# Side-chain substitutions in a minibinder against a Streptomyces ANTAR domain-containing protein

The binder covers a largely hydrophobic stripe of leucine, valine and isoleucine along one helix of its target, an ANTAR domain-containing protein from Streptomyces.

Target sequence: MESHANELPGAVPEPENHAVDQINELRSKVAQLENAVDSHAVIDQAIGIIVAVGRLTPGQAWDLLREASMSTNIKLRHVAELVVTWGVTGKLAADIREELATRLNGST

Starting binder, 71 residues: SVSDLPKAELLEKAQQFKELAENFSGKDRKELEFNIKKFEEGIEKGDKDNIDNWFDKGITALKVFIFKMAQ

Predicted structure:
Amino acid sequence: MESHANELPGAVPEPENHAVDQINELRSKVAQLENAVDSHAVIDQAIGIIVAVGRLTPGQAWDLLREASMSTNIKLRHVAELVVTWGVTGKLAADIREELATRLNGST
Amino acid sequence: SVSDLPKAELLEKAQQFKELAENFSGKDRKELEFNIKKFEEGIEKGDKDNIDNWFDKGITALKVFIFKMAQ
């Protein structure tokens, strides 16, 4: 039914969004499980994502990750894993969402 | 490779596998549980080749089963 169109569906929301959310959450968790093979590699991947999204230098992106880790008490590697999963799925874990949003918006 | 991680982190990954497996049932869940058991045995023995092999097999199985769930 829904998957036959090559064009964007209409603006009418589907009542089964919970099933789609479950699938996307499972995909995100598998991506996180798979991509955290090497702490240095995943941190570098997260830096690259933050550089692109925030238009920051790599040093600034590193500082952002470190500060988010300290503020949330989540290990730096795990913060980096969450950022990489966000780059893959578009879903940012609630644990760090406010911290990243604040830091990516910058201050006036 | 995943086998380069400290044992404590490998055991955390085994736990994450177990939590993911709870979303499946029947033969799919049994296959995931077998892969996880072999992964844990590799961790216990310090067998890097088995750690990497069963981690990769577990990831592949999860992706296939999630694809089936999405159908």

Binder helices 1 and 3 lie against target I23, L26, V30 and L33, and binder K63 forms a salt bridge with target E34. All structures and binding effects here are computed rather than measured. Each variant is made from, and compared with, the baseline, meaning the best design so far. Substitutions always refer to the binder.

1. The binder bearing L5E/K13I is predicted to stick to the target much less well than the baseline. Binder K13 originally rests on target L33 and hydrogen-bonds to its backbone, while binder L5 grazes target A36. The variant cannot be placed reliably, so its contacts are unknown.

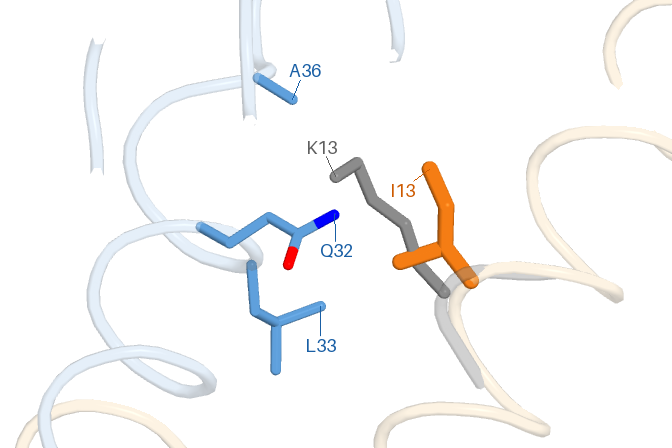
K13I overlaid on the baseline pose near target L33 and A36, with the old side chain gray, the new one orange and target residues blue. Each close-up shows one of several predicted models, with close polar atoms joined by dashes; some don't hold up in repeat predictions, and the text doesn't count them.

2. Under K13Y/Q16F, the computed affinity drops steeply. Both original side chains lean on target L33. Rigid rings may fit there less easily than flexible chains, but the model finds no dependable arrangement to confirm this.

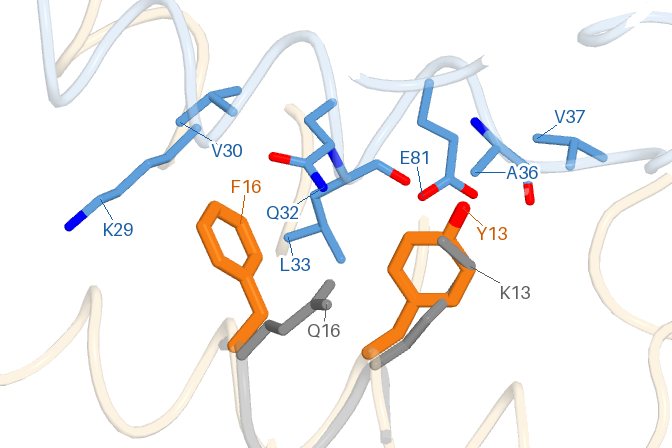
K13Y/Q16F overlaid on the baseline pose near target K29, Q32 and L33.

3. For the E12R/K63G variant, we expect weaker binding than the baseline's. Binder E12 only brushes target R77, whereas binder K63 covers target V30 and pairs with E34. Glycine has no side chain for either job, a plausible cost, although the new pose is uncertain.

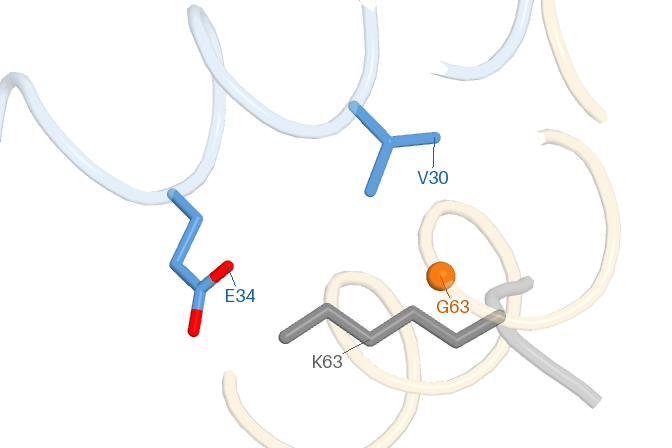
K63G overlaid on the baseline pose near target V30 and E34.

4. According to the structural model, E9Y/D52E increases binding, and both substitutions are carried forward. Binder E9 has no stable partner, but tyrosine reaches target A36 and H40, possibly adding useful packing. Neither acid at position 52 engages the target. Binder K13 loses its hydrogen bond to target L33, so that bond appears dispensable.

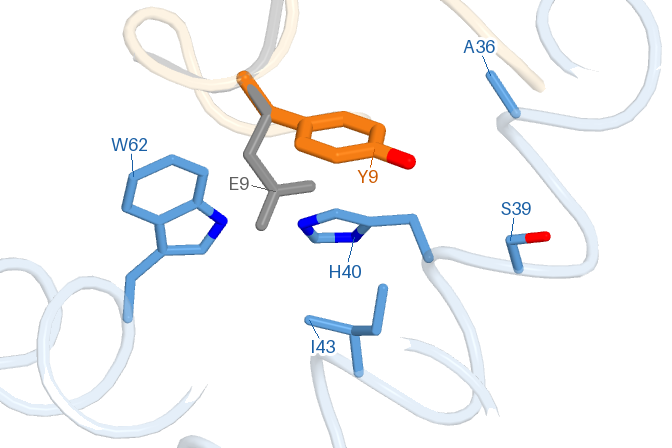
E9Y near target A36 and H40, with the old binder overlaid on the new pose.

5. K13V/I66W is flagged as probably binding far more loosely than the baseline. Binder K13 sits against target L33 and A36, and binder I66 against target L26 and V30. Valine may be too short or tryptophan too bulky, but no trustworthy pose distinguishes these explanations.

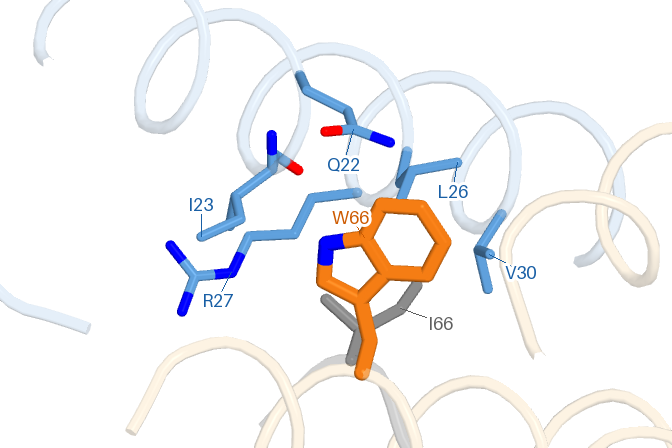
I66W overlaid on the baseline pose near target L26, R27 and V30.

6. The binder bearing K13W/Q71E is predicted to hold the target far more weakly. Its placement is unresolved. Since binder Q71 has no lasting contact to lose, suspicion falls on the large ring replacing lysine beside target L33 and A36.

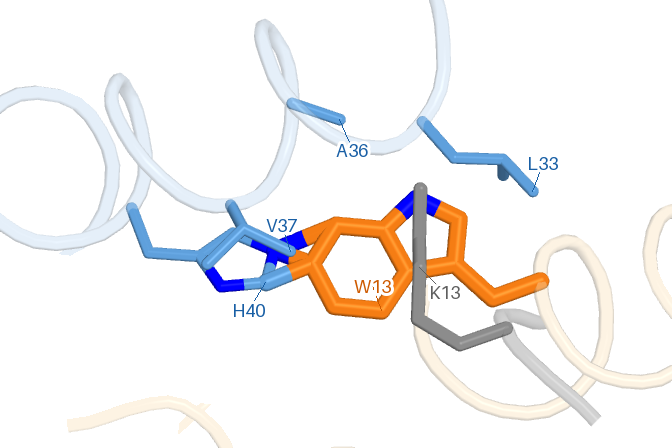
K13W near target L33, A36, V37 and H40.

7. Under G42A/K57F, the modelled affinity rises sharply, and this variant becomes the baseline. Binder K57 has no regular partner, but phenylalanine lies against target W62, R66, M70 and L76. The binder shifts, and its E31 hydrogen-bonds to target W62. Burying a ring in this second, mostly hydrophobic patch likely helps. Position 42 stays off the interface, though alanine could contribute by stabilizing helix 2.

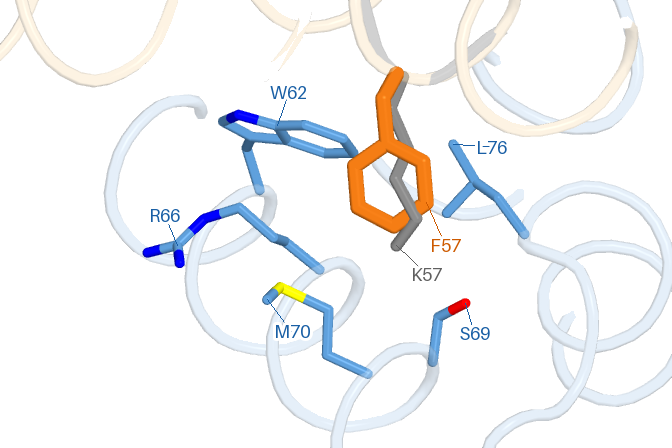
K57F near target W62, R66, M70 and L76, with the old binder overlaid on the new pose.

8. For N35Y/L62T, we expect stronger binding, and both substitutions are kept. On binder helix 2, tyrosine reaches target W62 and M70, which asparagine does not, plausibly covering more of the second patch. Threonine at binder position 62 preserves leucine's contact with target V30.

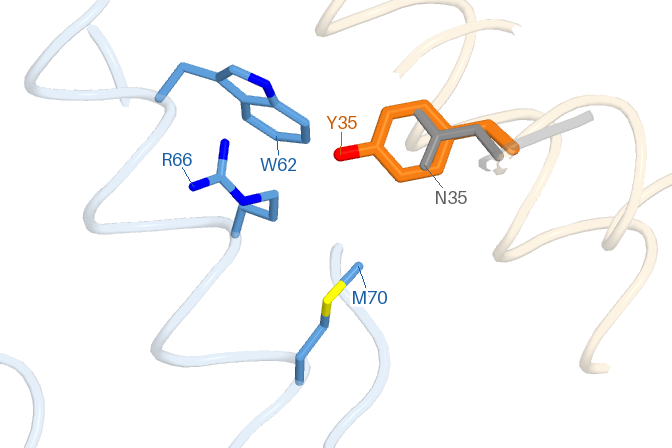
N35Y near target W62, R66 and M70.

9. According to the model, D49Q/F57V greatly decreases binding. Neutral glutamine gives up the salt bridge to target K75. Valine still touches target W62 and L76 but falls short of R66 and M70, and binder E31 loses its hydrogen bond. Both lost charge pairing and reduced packing may matter.

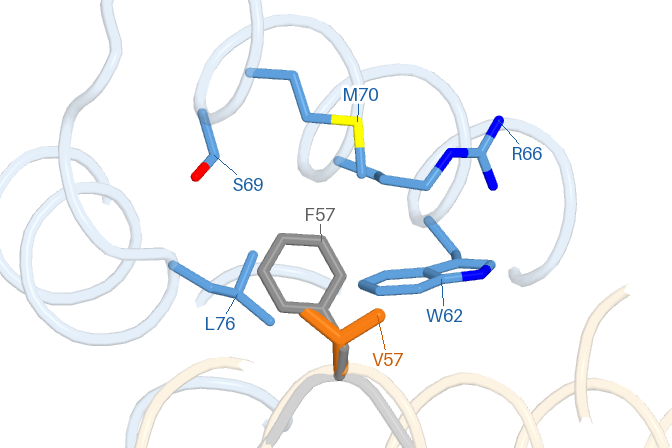
F57V near target W62, R66, M70 and L76.

10. Prediction flags Y35L/E52D as probably much looser than the baseline. Leucine leaves target M70 and only skims W62. Binder E52 by now forms salt bridges with target K75 and R77, and aspartate, one methylene shorter, makes neither. Reach therefore seems to matter even when charge or hydrophobicity is conserved.

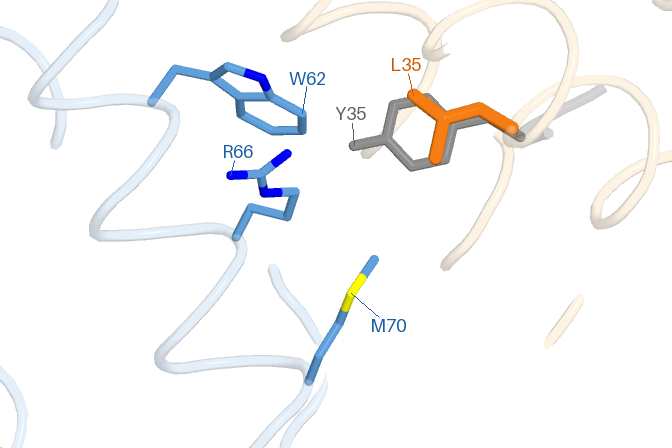
Y35L near target W62, R66 and M70.

11. The binder bearing K13L/K63R is expected to stick less well than the baseline. Arginine retains lysine's contact with target V30 and its salt bridges to E34 and D44. Position 13 trades target L33 for A36, while binder F55 loses its own contact with that alanine. This rearrangement may explain the decline.

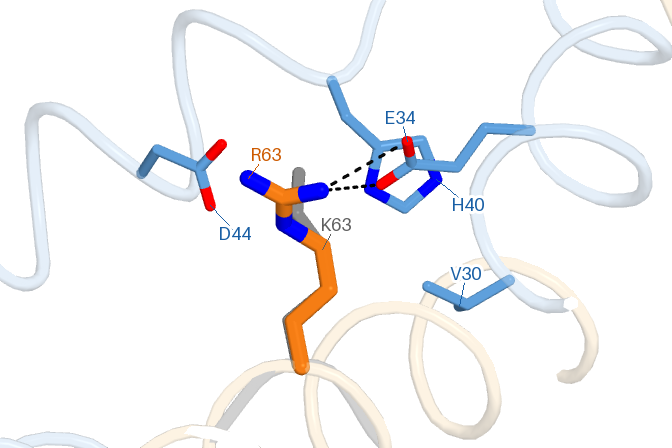
K63R near target V30, E34 and D44.

12. Under F17P/A61L, the predicted affinity falls sharply. In the baseline, binder F17 meets target L33 and binder A61 meets target W62. Proline may disrupt helix 1, and leucine may crowd the tryptophan, but without a credible pose both ideas remain conjecture.

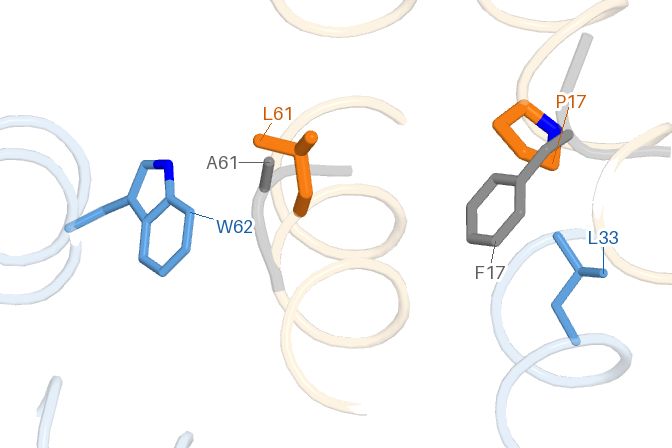
F17P/A61L overlaid on the baseline pose near target L33 and W62.

13. For F55Y/D56N, we expect much weaker binding. Binder F55 nestles among target L33, A36 and V37, where a hydroxyl could be costly to bury. Binder D56 rests on target I43 and pairs with R77, using a charge that asparagine lacks. The variant's own contacts cannot be assigned.

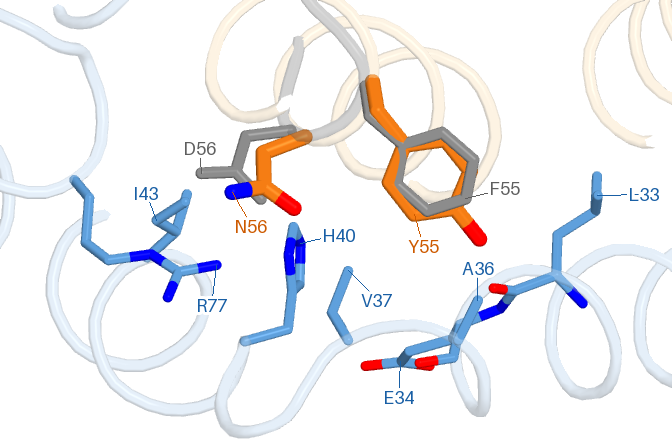
F55Y/D56N overlaid on the baseline pose near target L33, V37, I43 and R77.

14. In the structural model, I59N/K63L decreases binding. Asparagine gains hydrogen bonds to target E34 and H40 but surrenders isoleucine's packing against V30 and L33. Leucine keeps target V30 but cannot form salt bridges with E34 and D44. The new hydrogen bonds apparently do not repay these losses.

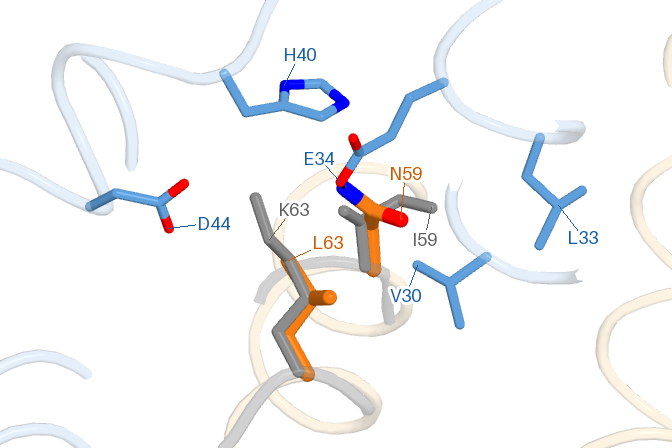
I59N/K63L near target V30, L33, E34, H40 and D44.

15. F17V/D56L is flagged by the model as probably far looser than the baseline. Valine still meets target L33, though with a smaller side chain. Leucine touches target H40 and I43 but forfeits the salt bridge to R77. Together with variant 13, this suggests that binder position 56 needs its charge, although neither variant isolates it.

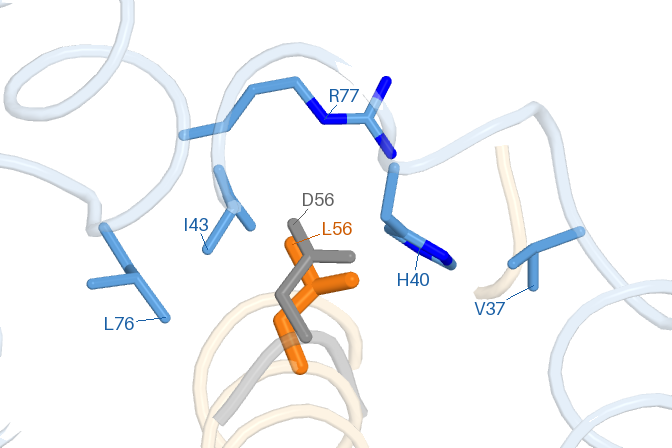
D56L near target H40, I43 and R77.

16. The binder bearing Y9E/N23G is predicted to stick better, and it becomes the baseline. Binder Y9 now only grazes target A36, so restoring glutamate sacrifices little contact. Glycine loses asparagine's hydrogen bond to target Q22 and most of its contact with L26. However, binder F24 settles against that leucine, and binder V2 gains a backbone hydrogen bond with target A36. Glycine may let the end of helix 1 adjust.

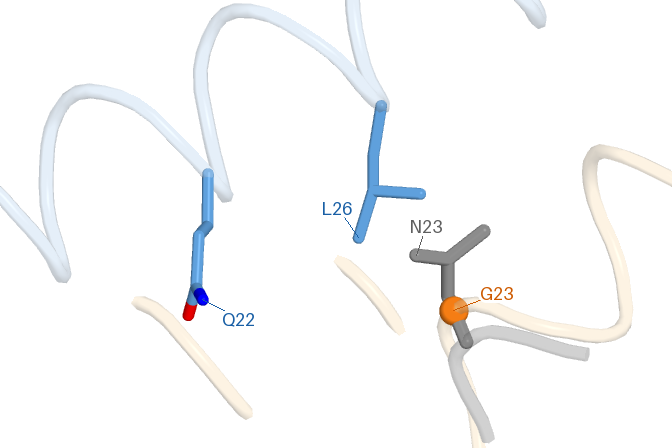
N23G near target Q22 and L26.

17. Under S1N/V2E, the computed affinity moves downward. The binder's first two residues lose their backbone hydrogen bonds to target D38 and A36, and binder F55 leaves target A36 and V37. The new glutamate pairs with target R77, but this seems insufficient compensation.

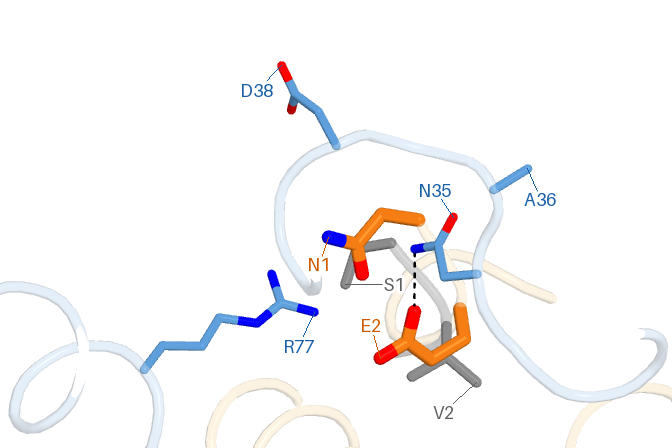
S1N/V2E near target N35, A36, D38 and R77.

18. For S1Y/K63Y, we expect weaker binding than the baseline's. Binder Y63 keeps the packing against target V30 and E34, but a hydrogen bond to E34 replaces the salt bridges to E34 and D44. The binder's N-terminus again loses its backbone hydrogen bonds. Either change could be responsible.

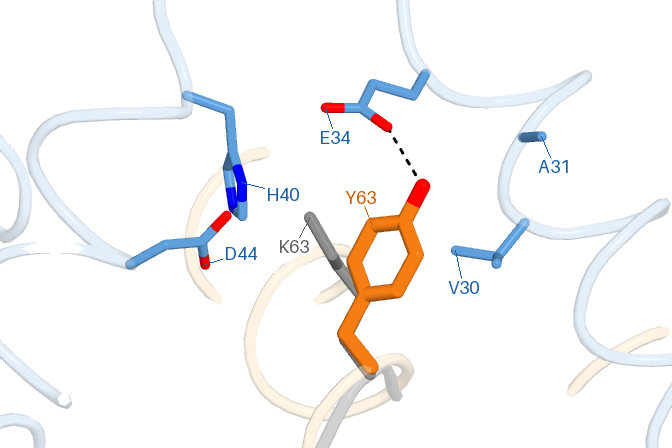
K63Y near target V30, E34 and D44.

The best design overall is variant 16, which is predicted to bind far better than the starting binder and has a confidently modelled interface. It carries N23G/N35Y/G42A/D52E/K57F/L62T, with position 9 back at its original glutamate.

Final sequence: SVSDLPKAELLEKAQQFKELAEGFSGKDRKELEFYIKKFEEAIEKGDKDNIENWFDFGITATKVFIFKMAQ

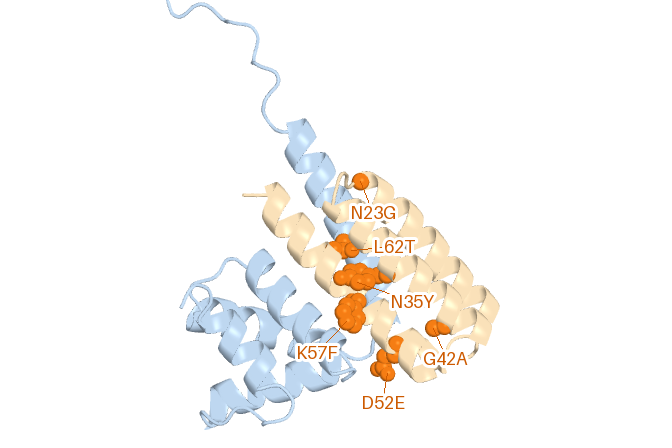
The final complex, with the target pale blue, the binder pale orange and side chains that differ from the start as orange spheres.

The predictions favor a binder that covers two hydrophobic patches. Along the target stripe from I23 to L33, binder F17, L20, F55, I59 and I66 supply nonpolar side chains. Around target W62 and M70, the favored designs place aromatic rings at binder positions 35 and 57 and keep a small residue at 61. They also match the surrounding charges: acids at binder positions 49, 52 and 56 face target K75 and R77, with glutamate's length apparently useful at 52, and binder K63 faces target E34 and D44.

The predictions disfavor shrinking those rings, neutralizing those charges, putting proline in helix 1 or disturbing the N-terminal hydrogen bonds. Every variant that replaces binder K13 with a hydrophobic residue also fares worse. Because the substitutions come in pairs, each single-position preference remains an inference.